Interviewer: What surface of the target does this antibody Fv cover?

Designer: A largely helical patch on ferrochelatase from Bacillales, or possibly one domain of it, where hydrophobic side chains lie beside charged ones. All structures and binding outcomes here are computed, with no experiment behind them.

Interviewer: The target sequence is: MRGIVLLNPNYKIGDLHTNESFAIQKIVTDKYMEEKNISPVILNPYQIHLYYTIPHELLFNLQNRKTDQIDCLVLHSPETIERFIYIYPEKWLELCGYFKEIISVATQTPVRKYEAN

The starting antibody is: VH: QVQLQQSGPRLVRPSQTLSLTCAISGDSVSNKYSVWSWIRQSPSRGLEWLGRTRFILLQQNDYAVSVKSRITVNPDTSRNQFTLQLNSVTPEDTALYYCARTNVKIFGSGEVFDYWGQGTLVTVSS VL: QSALTQPASVSGSPGQSITISCTGTSSNVEYMDFVSWYQQHPDKAPKVLLYEVSKRPSGVSSRFSGSKSGNTASLTISGLQAEDQADYHCSSRASLRTLVFGGGTKLTVL

Here is the predicted structure of the unmutated complex.
Amino acid sequence: MRGIVLLNPNYKIGDLHTNESFAIQKIVTDKYMEEKNISPVILNPYQIHLYYTIPHELLFNLQNRKTDQIDCLVLHSPETIERFIYIYPEKWLELCGYFKEIISVATQTPVRKYEAN
Amino acid sequence: QVQLQQSGPRLVRPSQTLSLTCAISGDSVSNKYSVWSWIRQSPSRGLEWLGRTRFILLQQNDYAVSVKSRITVNPDTSRNQFTLQLNSVTPEDTALYYCARTNVKIFGSGEVFDYWGQGTLVTVSS
Amino acid sequence: QSALTQPASVSGSPGQSITISCTGTSSNVEYMDFVSWYQQHPDKAPKVLLYEVSKRPSGVSSRFSGSKSGNTASLTISGLQAEDQADYHCSSRASLRTLVFGGGTKLTVL
């Protein structure tokens, strides 16, 4: 099973500062990836991290590669992507098309059921 | 050709629930590119967007602040329609009610209502 | 009270150009790039004329044009015709998740 992790360094969990919120997002998603034995996909060979933080950049990298669908996109929670969804709904739909399912770890049961059509 | 056909009562008593239905042909209520809204119009307040429903992943219904505590918009995939329920109505809810569609594939990030129902004039009075 | 302010009425003669304004509050500045305009004839549903300030859907006359300066969007109707007599509404986001319409403008063609 192959997946991509998308984190939001600007999102605040509750009253936490953004750096603490980012650390929690990373811990929660890393644990999910390990427990479900999901291998991270790296689209840019010069990428420093095994995750993405900019939805536009992830979409751009996906558009520039000719690949089969990736098994999952892994998010901490729906709120981490909310602004992108509301402002760029057509790009969100295109982004979802690159994945078999979208997983939100913290707000739903593990292994989320939404499939990209 | 997309068509939106409205139905529902035209007279509702104060404190009751206003319920309207919008039947869809030429599109599907579950189309992930389509967003389904209710809008009303009165002489005193003009056009008011009330709320919407959509099947876009990780999105939920959105409602105008002025009605958020009283409104529900529900899709019905089996009948290819969506409904408005507005609880605890007062005479100030008297208006011409429209259902309308937005299509994000056609219009991108624009908030564009390209198809409208025929309108239903609802009077709230005793 | 609407967060988008339009004049209550405007008038013009056939062949003239007229402009209808739609002004947001200071808190709406980031959403003014998503302004849409609708024409509404009596007893009919609104019809979209413009979206994203100046984009025209297929089938809408090039006599309808849009612009934005700061917090004010404008609809311009050139070569005014009798059938342009209608109500005109602007709309934009009120927040990330919500929409608002302007109060509407009645255009009279003299």
């Amino acid at each position: 099973m192959r997946g991509i992790v998308l984190l939001n360094p600007n999102y605040k969990i509750g009253d936490l500062h953004t750096n603490e919120s980012f650390a929690i997002q990373k811990i929660v998603t890393d644990k999910y990836m390990e427990e479900k034995n999901i291998s991270p996909v790296i689209l840019n060979p010069y990428q420093i991290h095994l995750y993405y933080t900019i939805p536009h950049e992830l979409l751009f990298n996906l558009q520039n590669r000719k690949t089969d669908q990736i098994d999952c996109l892994v998010l901490h929670s729906p709120e981490t992507i909310e602004r992108f969804i509301y402002i760029y709904p057509e790009k969100w739909l295109e982004l979802c098309g690159y994945f078999k399912e979208i997983i939100s770890v913290a707000t739903q049961t593990p292994v989320r059921k939404y499939e990209a059509n | 050709q997309v068509q939106l056909q409205q139905s529902g009562p035209r007279l509702v008593r104060p404190s009751q629930t206003l319920s309207l239905t919008c039947a869809i042909s030429g599109d599907s209520v579950s189309n992930k590119y389509s967003v389904w809204s209710w809008i009303r119009q009165s002489p005193s307040r003009g056009l008011e967007w009330l709320g919407r429903t959509r099947f876009i992943l990780l999105q939920q219904n959105d409602y105008a602040v002025s009605v958020k505590s009283r409104i529900t918009v529900n899709p019905d995939t089996s009948r290819n329609q969506f409904t408005l329920q507005l609880n605890s109505v007062t005479p100030e809810d008297t208006a011409l009610y429209y259902c309308a569609r937005t299509n994000v594939k056609i219009f991108g990030s624009g908030e564009v209502f390209d198809y409208w129902g025929q309108g239903t004039l609802v009077t709230v009075s005793s | 009270q609407s967060a988008l302010t339009q004049p209550a009425s405007v008038s013009g003669s056939p062949g003239q150009s007229i402009t209808i304004s739609c002004t947001g509050t200071s808190s709406n500045v980031e959403y003014m790039d998503f302004v849409s305009w609708y024409q509404q004839h009596p007893d009919k549903a609104p019809k979209v004329l413009l979206y994203e300030v100046s984009k025209r859907p297929s089938g809408v006359s090039s006599r309808f044009s849009g612009s934005k300066s700061g917090n004010t969007a404008s609809l311009t109707i050139s070569g005014l015709q009798a059938e342009d007599q209608a109500d005109y509404h602007c709309s934009s986001r009120a927040s990330l998740r919500t929409l608002v319409f302007g109060g509407g403008t009645k255009l009279t063609v003299l």

With each chain numbered sequentially, how do they meet?

Designer: Heavy-chain loops rest against target P89, L93, C96 and Y114. Light-chain loops cover target E82, R83, Y86 and I87. This design is our initial template, and a candidate replaces the template only by outranking it.

Interviewer: Do heavy-chain Q59R and light-chain R93L damage binding?

Designer: They do; predicted binding suffers badly. Light-chain R93, in CDR-L3, hydrogen-bonds to the backbone of target Y86 and lies against I87, while heavy-chain Q59 has no steady partner. Leucine cannot supply that bond, but the candidate has no reliable pose, and either change could be responsible.

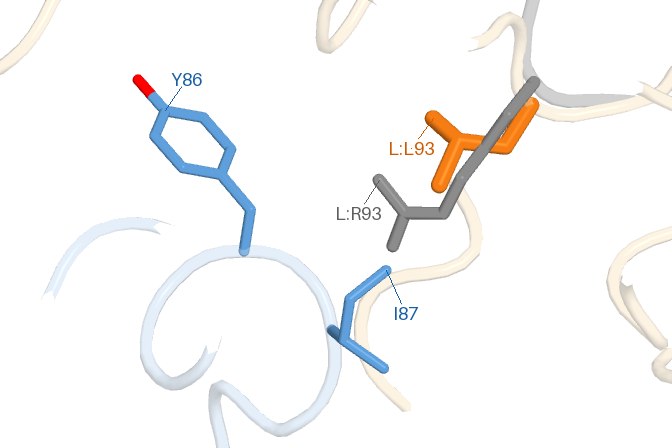
Light-chain R93L is overlaid on the template's pose near target Y86 and I87, with the old side chain gray, the new one orange and target residues blue. Each close-up shows one of several predicted models, with close polar atoms joined by dashes; only those that persist from model to model count as bonds in the text.

Interviewer: What does heavy-chain L57F do to predicted affinity?

Designer: It holds steady. This CDR-H2 leucine touches target C96 and Y114, whereas phenylalanine settles among L75, P78, I81, I85, W92, I102 and V111. The ring suits those hydrophobic neighbours, but the wider contact brings no clear gain, so the template keeps leucine.

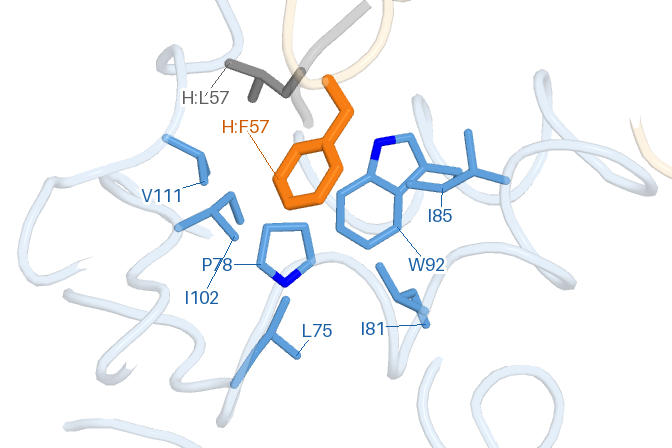
Heavy-chain L57F is shown with target L75, P78, I81, I85, W92, I102 and V111.

Interviewer: After heavy-chain K32W and light-chain F34W, how well does it bind?

Designer: Far less well, by prediction. Heavy-chain K32 in CDR-H1 rests on target L93, and light-chain F34 in CDR-L1 on target I87. With both tryptophans, the antibody cannot be placed confidently. Excess bulk is plausible at either site.

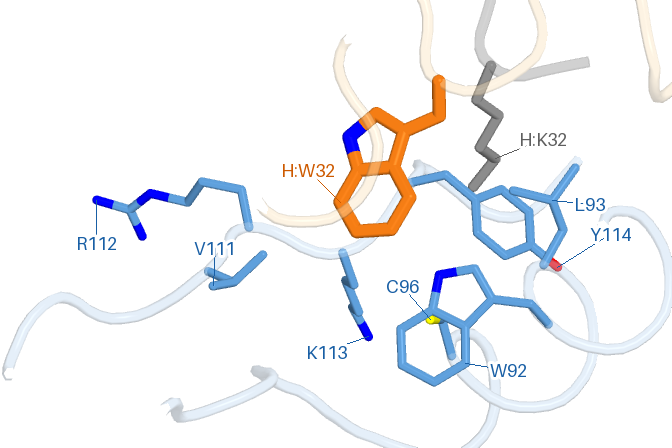
Heavy-chain K32W is shown with target residues including W92, L93, C96 and Y114.

Interviewer: Do heavy-chain I56P and V104L hurt binding?

Designer: They don't; predicted binding is stable. Proline keeps the CDR-H2 contact with target L93, and leucine in CDR-H3 reaches L93 as well as P89. Heavy-chain F55 and L58 gain contacts around target Y86, while heavy-chain K32 leaves L93. Gains and losses may cancel, and the template stays.

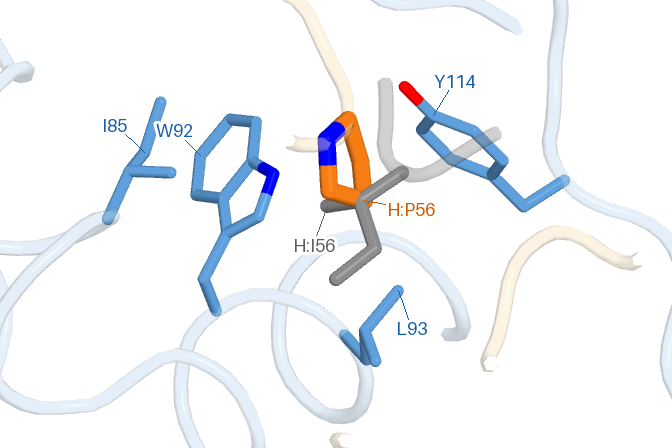
Heavy-chain I56P is shown with target I85, W92, L93 and Y114.

Interviewer: How does predicted affinity respond to heavy-chain R54H and L58Y?

Designer: It rises. Both original CDR-H2 residues only graze the target. Histidine now sits against target Y86 and hydrogen-bonds to it, while tyrosine leans on target P78. Rings may fit these surfaces more closely than flexible side chains, though neither change can be credited alone. Both enter the template.

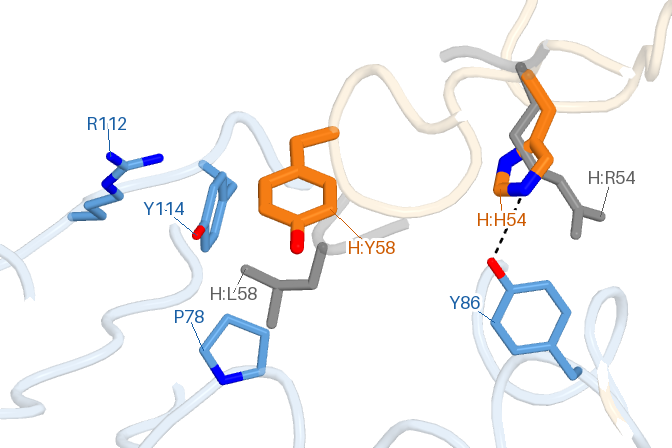
Heavy-chain L58Y and R54H are shown near target P78, Y86, R112 and Y114, with the old binder overlaid on the new pose.

Interviewer: How well does it bind with heavy-chain I56T and light-chain R97F?

Designer: Predicted binding is much weaker, with no trustworthy pose. Heavy-chain I56 contacts target I85 and L93, and light-chain R97 forms a salt bridge with target E82 while resting on Y86. Threonine offers less hydrophobic surface and phenylalanine has no charge, so either could be costly.

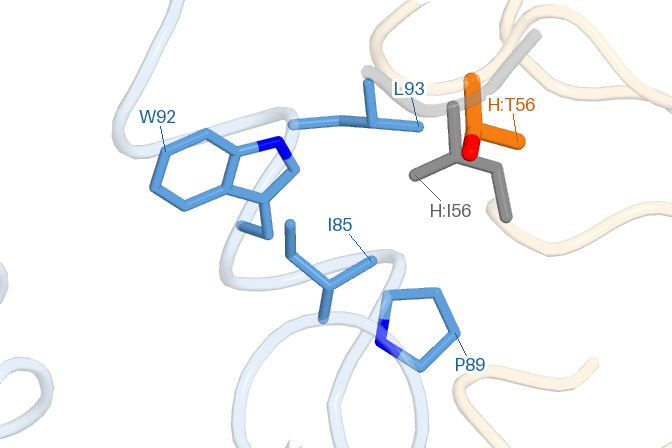
Heavy-chain I56T is overlaid on the template's pose near target I85, P89, W92 and L93.

Interviewer: Does pairing heavy-chain H54F with light-chain R97F damage binding?

Designer: It does; modelled binding suffers greatly, and no dependable pose emerges. Phenylalanine can replace neither histidine's hydrogen bond to target Y86 nor arginine's salt bridge to target E82. Light-chain R97F is shared with the previous candidate, making it a suspect without isolating it.

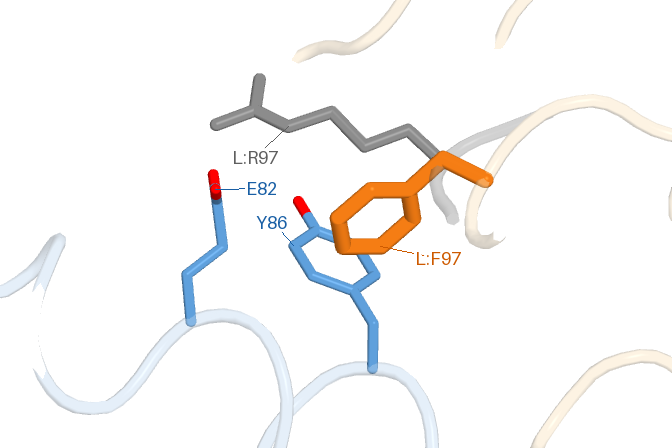
Light-chain R97F is overlaid on the template's pose near target E82 and Y86.

Interviewer: What happens to predicted affinity with heavy-chain V104L alone?

Designer: It falls sharply. Leucine touches target P89 just as valine does, but heavy-chain I56 loses target L93. That hardly explains so large a drop. The same change is tolerated beside heavy-chain I56P in the starting design, so its effect seems to depend on context.

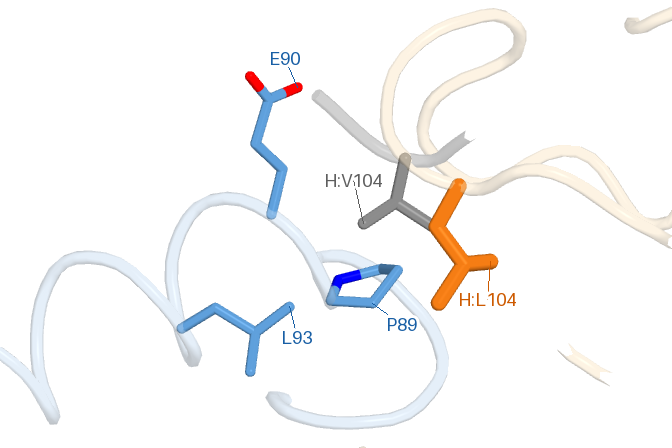
Heavy-chain V104L is shown with target P89, E90 and L93.

Interviewer: After heavy-chain L57T, how well does it bind?

Designer: Much less well, the prediction says. In this template, leucine nestles against target P78, I85 and W92. Threonine trades that for a hydrogen bond to W92. Heavy-chain H54 also loses its packing against target Y86, and light-chain E30 its salt bridge to target R83. A small polar group seems a poor substitute for hydrophobic bulk here.

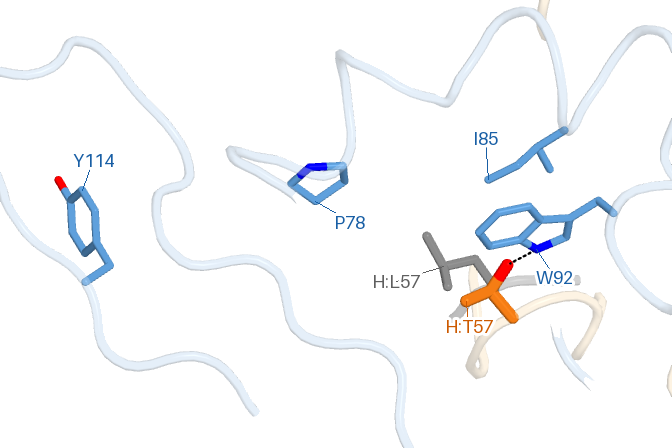
Heavy-chain L57T is shown with target P78, I85, W92 and Y114.

Interviewer: Does heavy-chain E111L harm binding?

Designer: It doesn't; predicted binding improves, and the change joins the template. This CDR-H3 glutamate only brushes target Y86, and leucine makes no lasting contact, although heavy-chain K32 picks up target N117. The benefit may be indirect, through loop shape or removal of charge, but the contacts don't settle it.

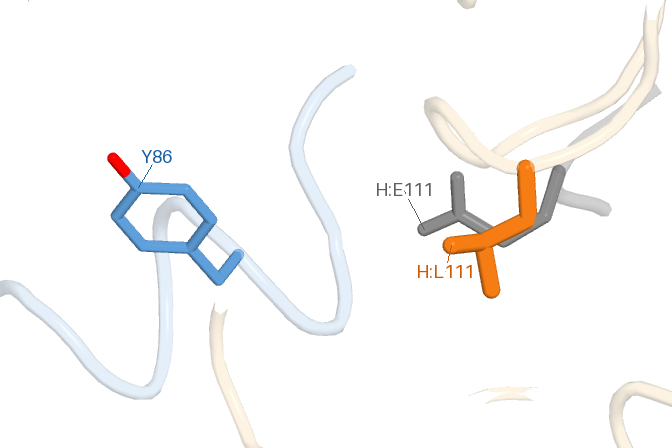
Heavy-chain E111L is shown with target Y86.

Interviewer: How does heavy-chain Y58K affect predicted affinity?

Designer: It falls. Tyrosine touches target P78 and Y114, while lysine keeps only P78. Heavy-chain L57 also loses Y114, and heavy-chain K32 loses target N117 and its hydrogen bond to the E115 backbone. The ring may help hold this end of the target against the antibody, and it stays.

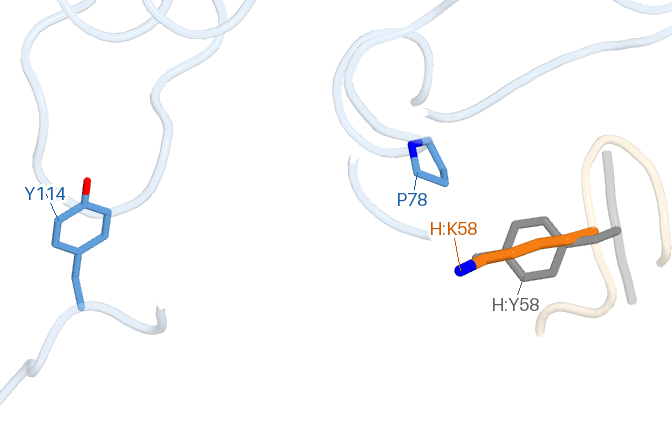
Heavy-chain Y58K is shown with target P78 and Y114.

Interviewer: How well does it bind after heavy-chain I56Y?

Designer: About as well as before, by prediction. Tyrosine keeps target I85, exchanges L93 for Y86 and P89, and hydrogen-bonds through its backbone to target W92. There seems to be room for a ring but no clear reward, so isoleucine remains.

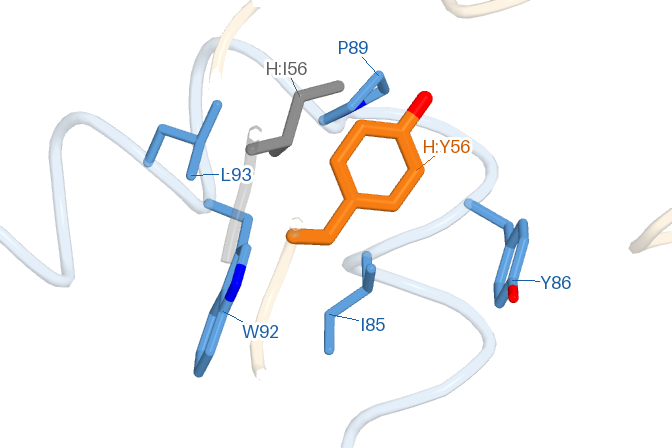
Heavy-chain I56Y is shown with target I85, Y86, P89, W92 and L93.

Interviewer: Do heavy-chain R52M and V104F damage binding?

Designer: They do; predicted binding suffers severely, and the pose is uncertain. In the template, heavy-chain R52 in CDR-H2 skims target Y86, and heavy-chain V104 meets target P89. Phenylalanine may crowd the valine's site, but losing arginine could matter too.

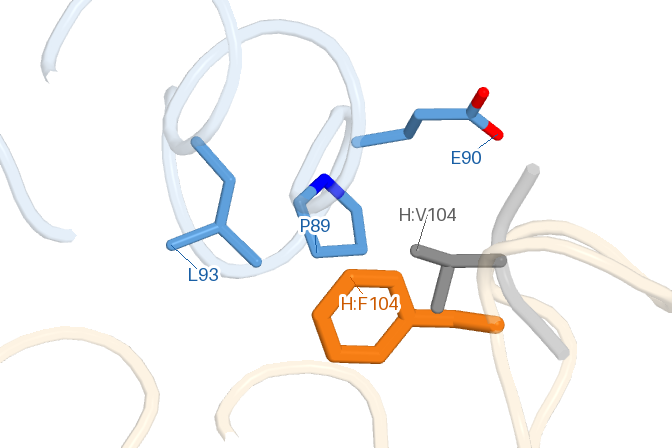
Heavy-chain V104F is shown with target P89, E90 and L93.

Interviewer: What do heavy-chain L57F and light-chain F34Q do to predicted affinity?

Designer: It rises, and both enter the template. Phenylalanine keeps leucine's contacts with target I85, W92, I102 and Y114 and adds L75, P78 and I81. Heavy-chain K32 and the backbone of heavy-chain I56 gain hydrogen bonds to target Y114. Light-chain position 34 only grazes target I87, before and after. Fuller packing may help, but heavy-chain L57F alone is neutral in the starting design, so the gain may depend on the glutamine or on the changes adopted since.

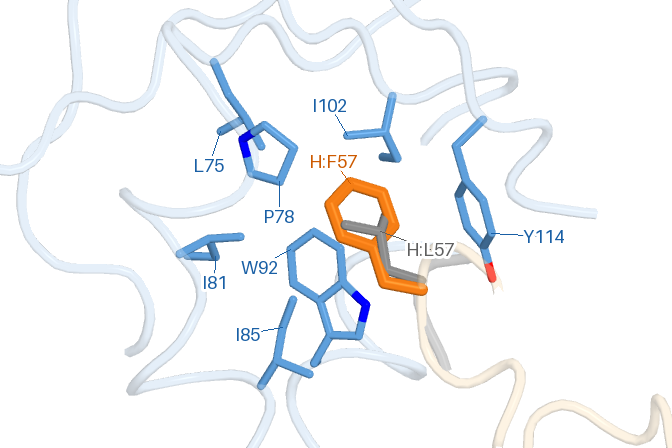
Heavy-chain L57F is shown with target L75, P78, I81, I85, W92, I102 and Y114.

Interviewer: After heavy-chain F57Y and light-chain R93F, how well does it bind?

Designer: It is expected to bind less well. Tyrosine hydrogen-bonds to target S104 but gives up L75, I81 and Y114. The light-chain phenylalanine loses arginine's bond to the target Y86 backbone and scarcely reaches I87. Heavy-chain R52 gains contact with Y86, but heavy-chain hydrogen bonds to target Y114 and E115 disappear. Either the hydroxyl in a hydrophobic site or the missing arginine could be the cause.

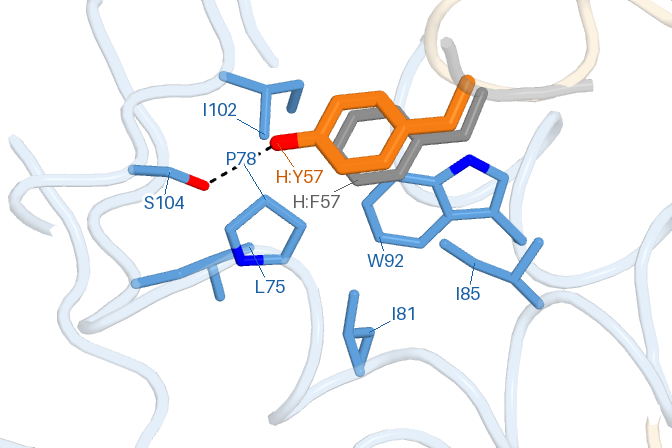
Heavy-chain F57Y is shown with target L75, P78, I81, I85, W92, I102 and S104.

Interviewer: Which design is best overall?

Designer: The template carrying heavy-chain R54H, L57F, L58Y and E111L with light-chain F34Q. Its predicted binding is far better than the starting design's, and its interface is modelled with confidence.

Its sequence is: VH: QVQLQQSGPRLVRPSQTLSLTCAISGDSVSNKYSVWSWIRQSPSRGLEWLGRTHFIFYQQNDYAVSVKSRITVNPDTSRNQFTLQLNSVTPEDTALYYCARTNVKIFGSGLVFDYWGQGTLVTVSS VL: QSALTQPASVSGSPGQSITISCTGTSSNVEYMDQVSWYQQHPDKAPKVLLYEVSKRPSGVSSRFSGSKSGNTASLTISGLQAEDQADYHCSSRASLRTLVFGGGTKLTVL

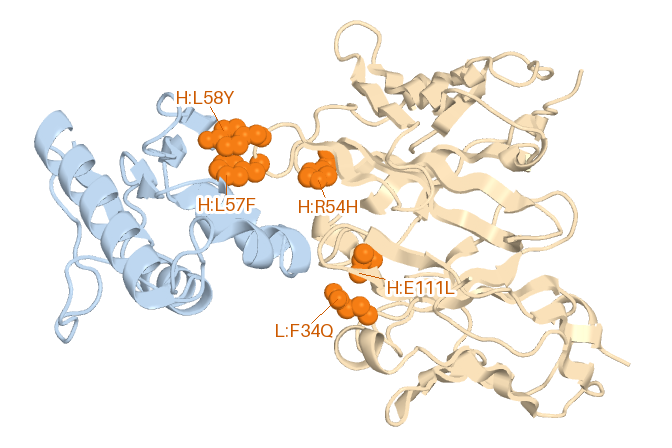
The whole final complex is shown with the target pale blue, the binder pale orange and side chains that differ from the start as orange spheres.

Interviewer: So what does this target want from a binder?

Designer: The predictions favor hydrophobic bulk in CDR-H2. That means phenylalanine or leucine at heavy-chain 57, against target I85, W92 and I102, and tyrosine at heavy-chain 58, against target P78 and Y114. Nearby, heavy-chain K32 hydrogen-bonds to target Y114 and the E115 backbone.

Around target Y86, they favor polar partners: heavy-chain H54 and framework D62 hydrogen-bond to it, light-chain R93 bonds to its backbone, and light-chain R97 pairs with target E82. Light-chain L96 adds hydrophobic contact alongside. A compact valine is the safest choice at heavy-chain 104, over target P89. Heavy-chain 56 is more accommodating, and heavy-chain 111 does better with leucine than glutamate.

They argue against threonine at heavy-chain 57, lysine at 58 and enlarging 104. Replacing light-chain R93 or R97 with hydrophobic residues also looks risky, as does putting tryptophan at heavy-chain 32 and light-chain 34, though that evidence comes only from paired changes.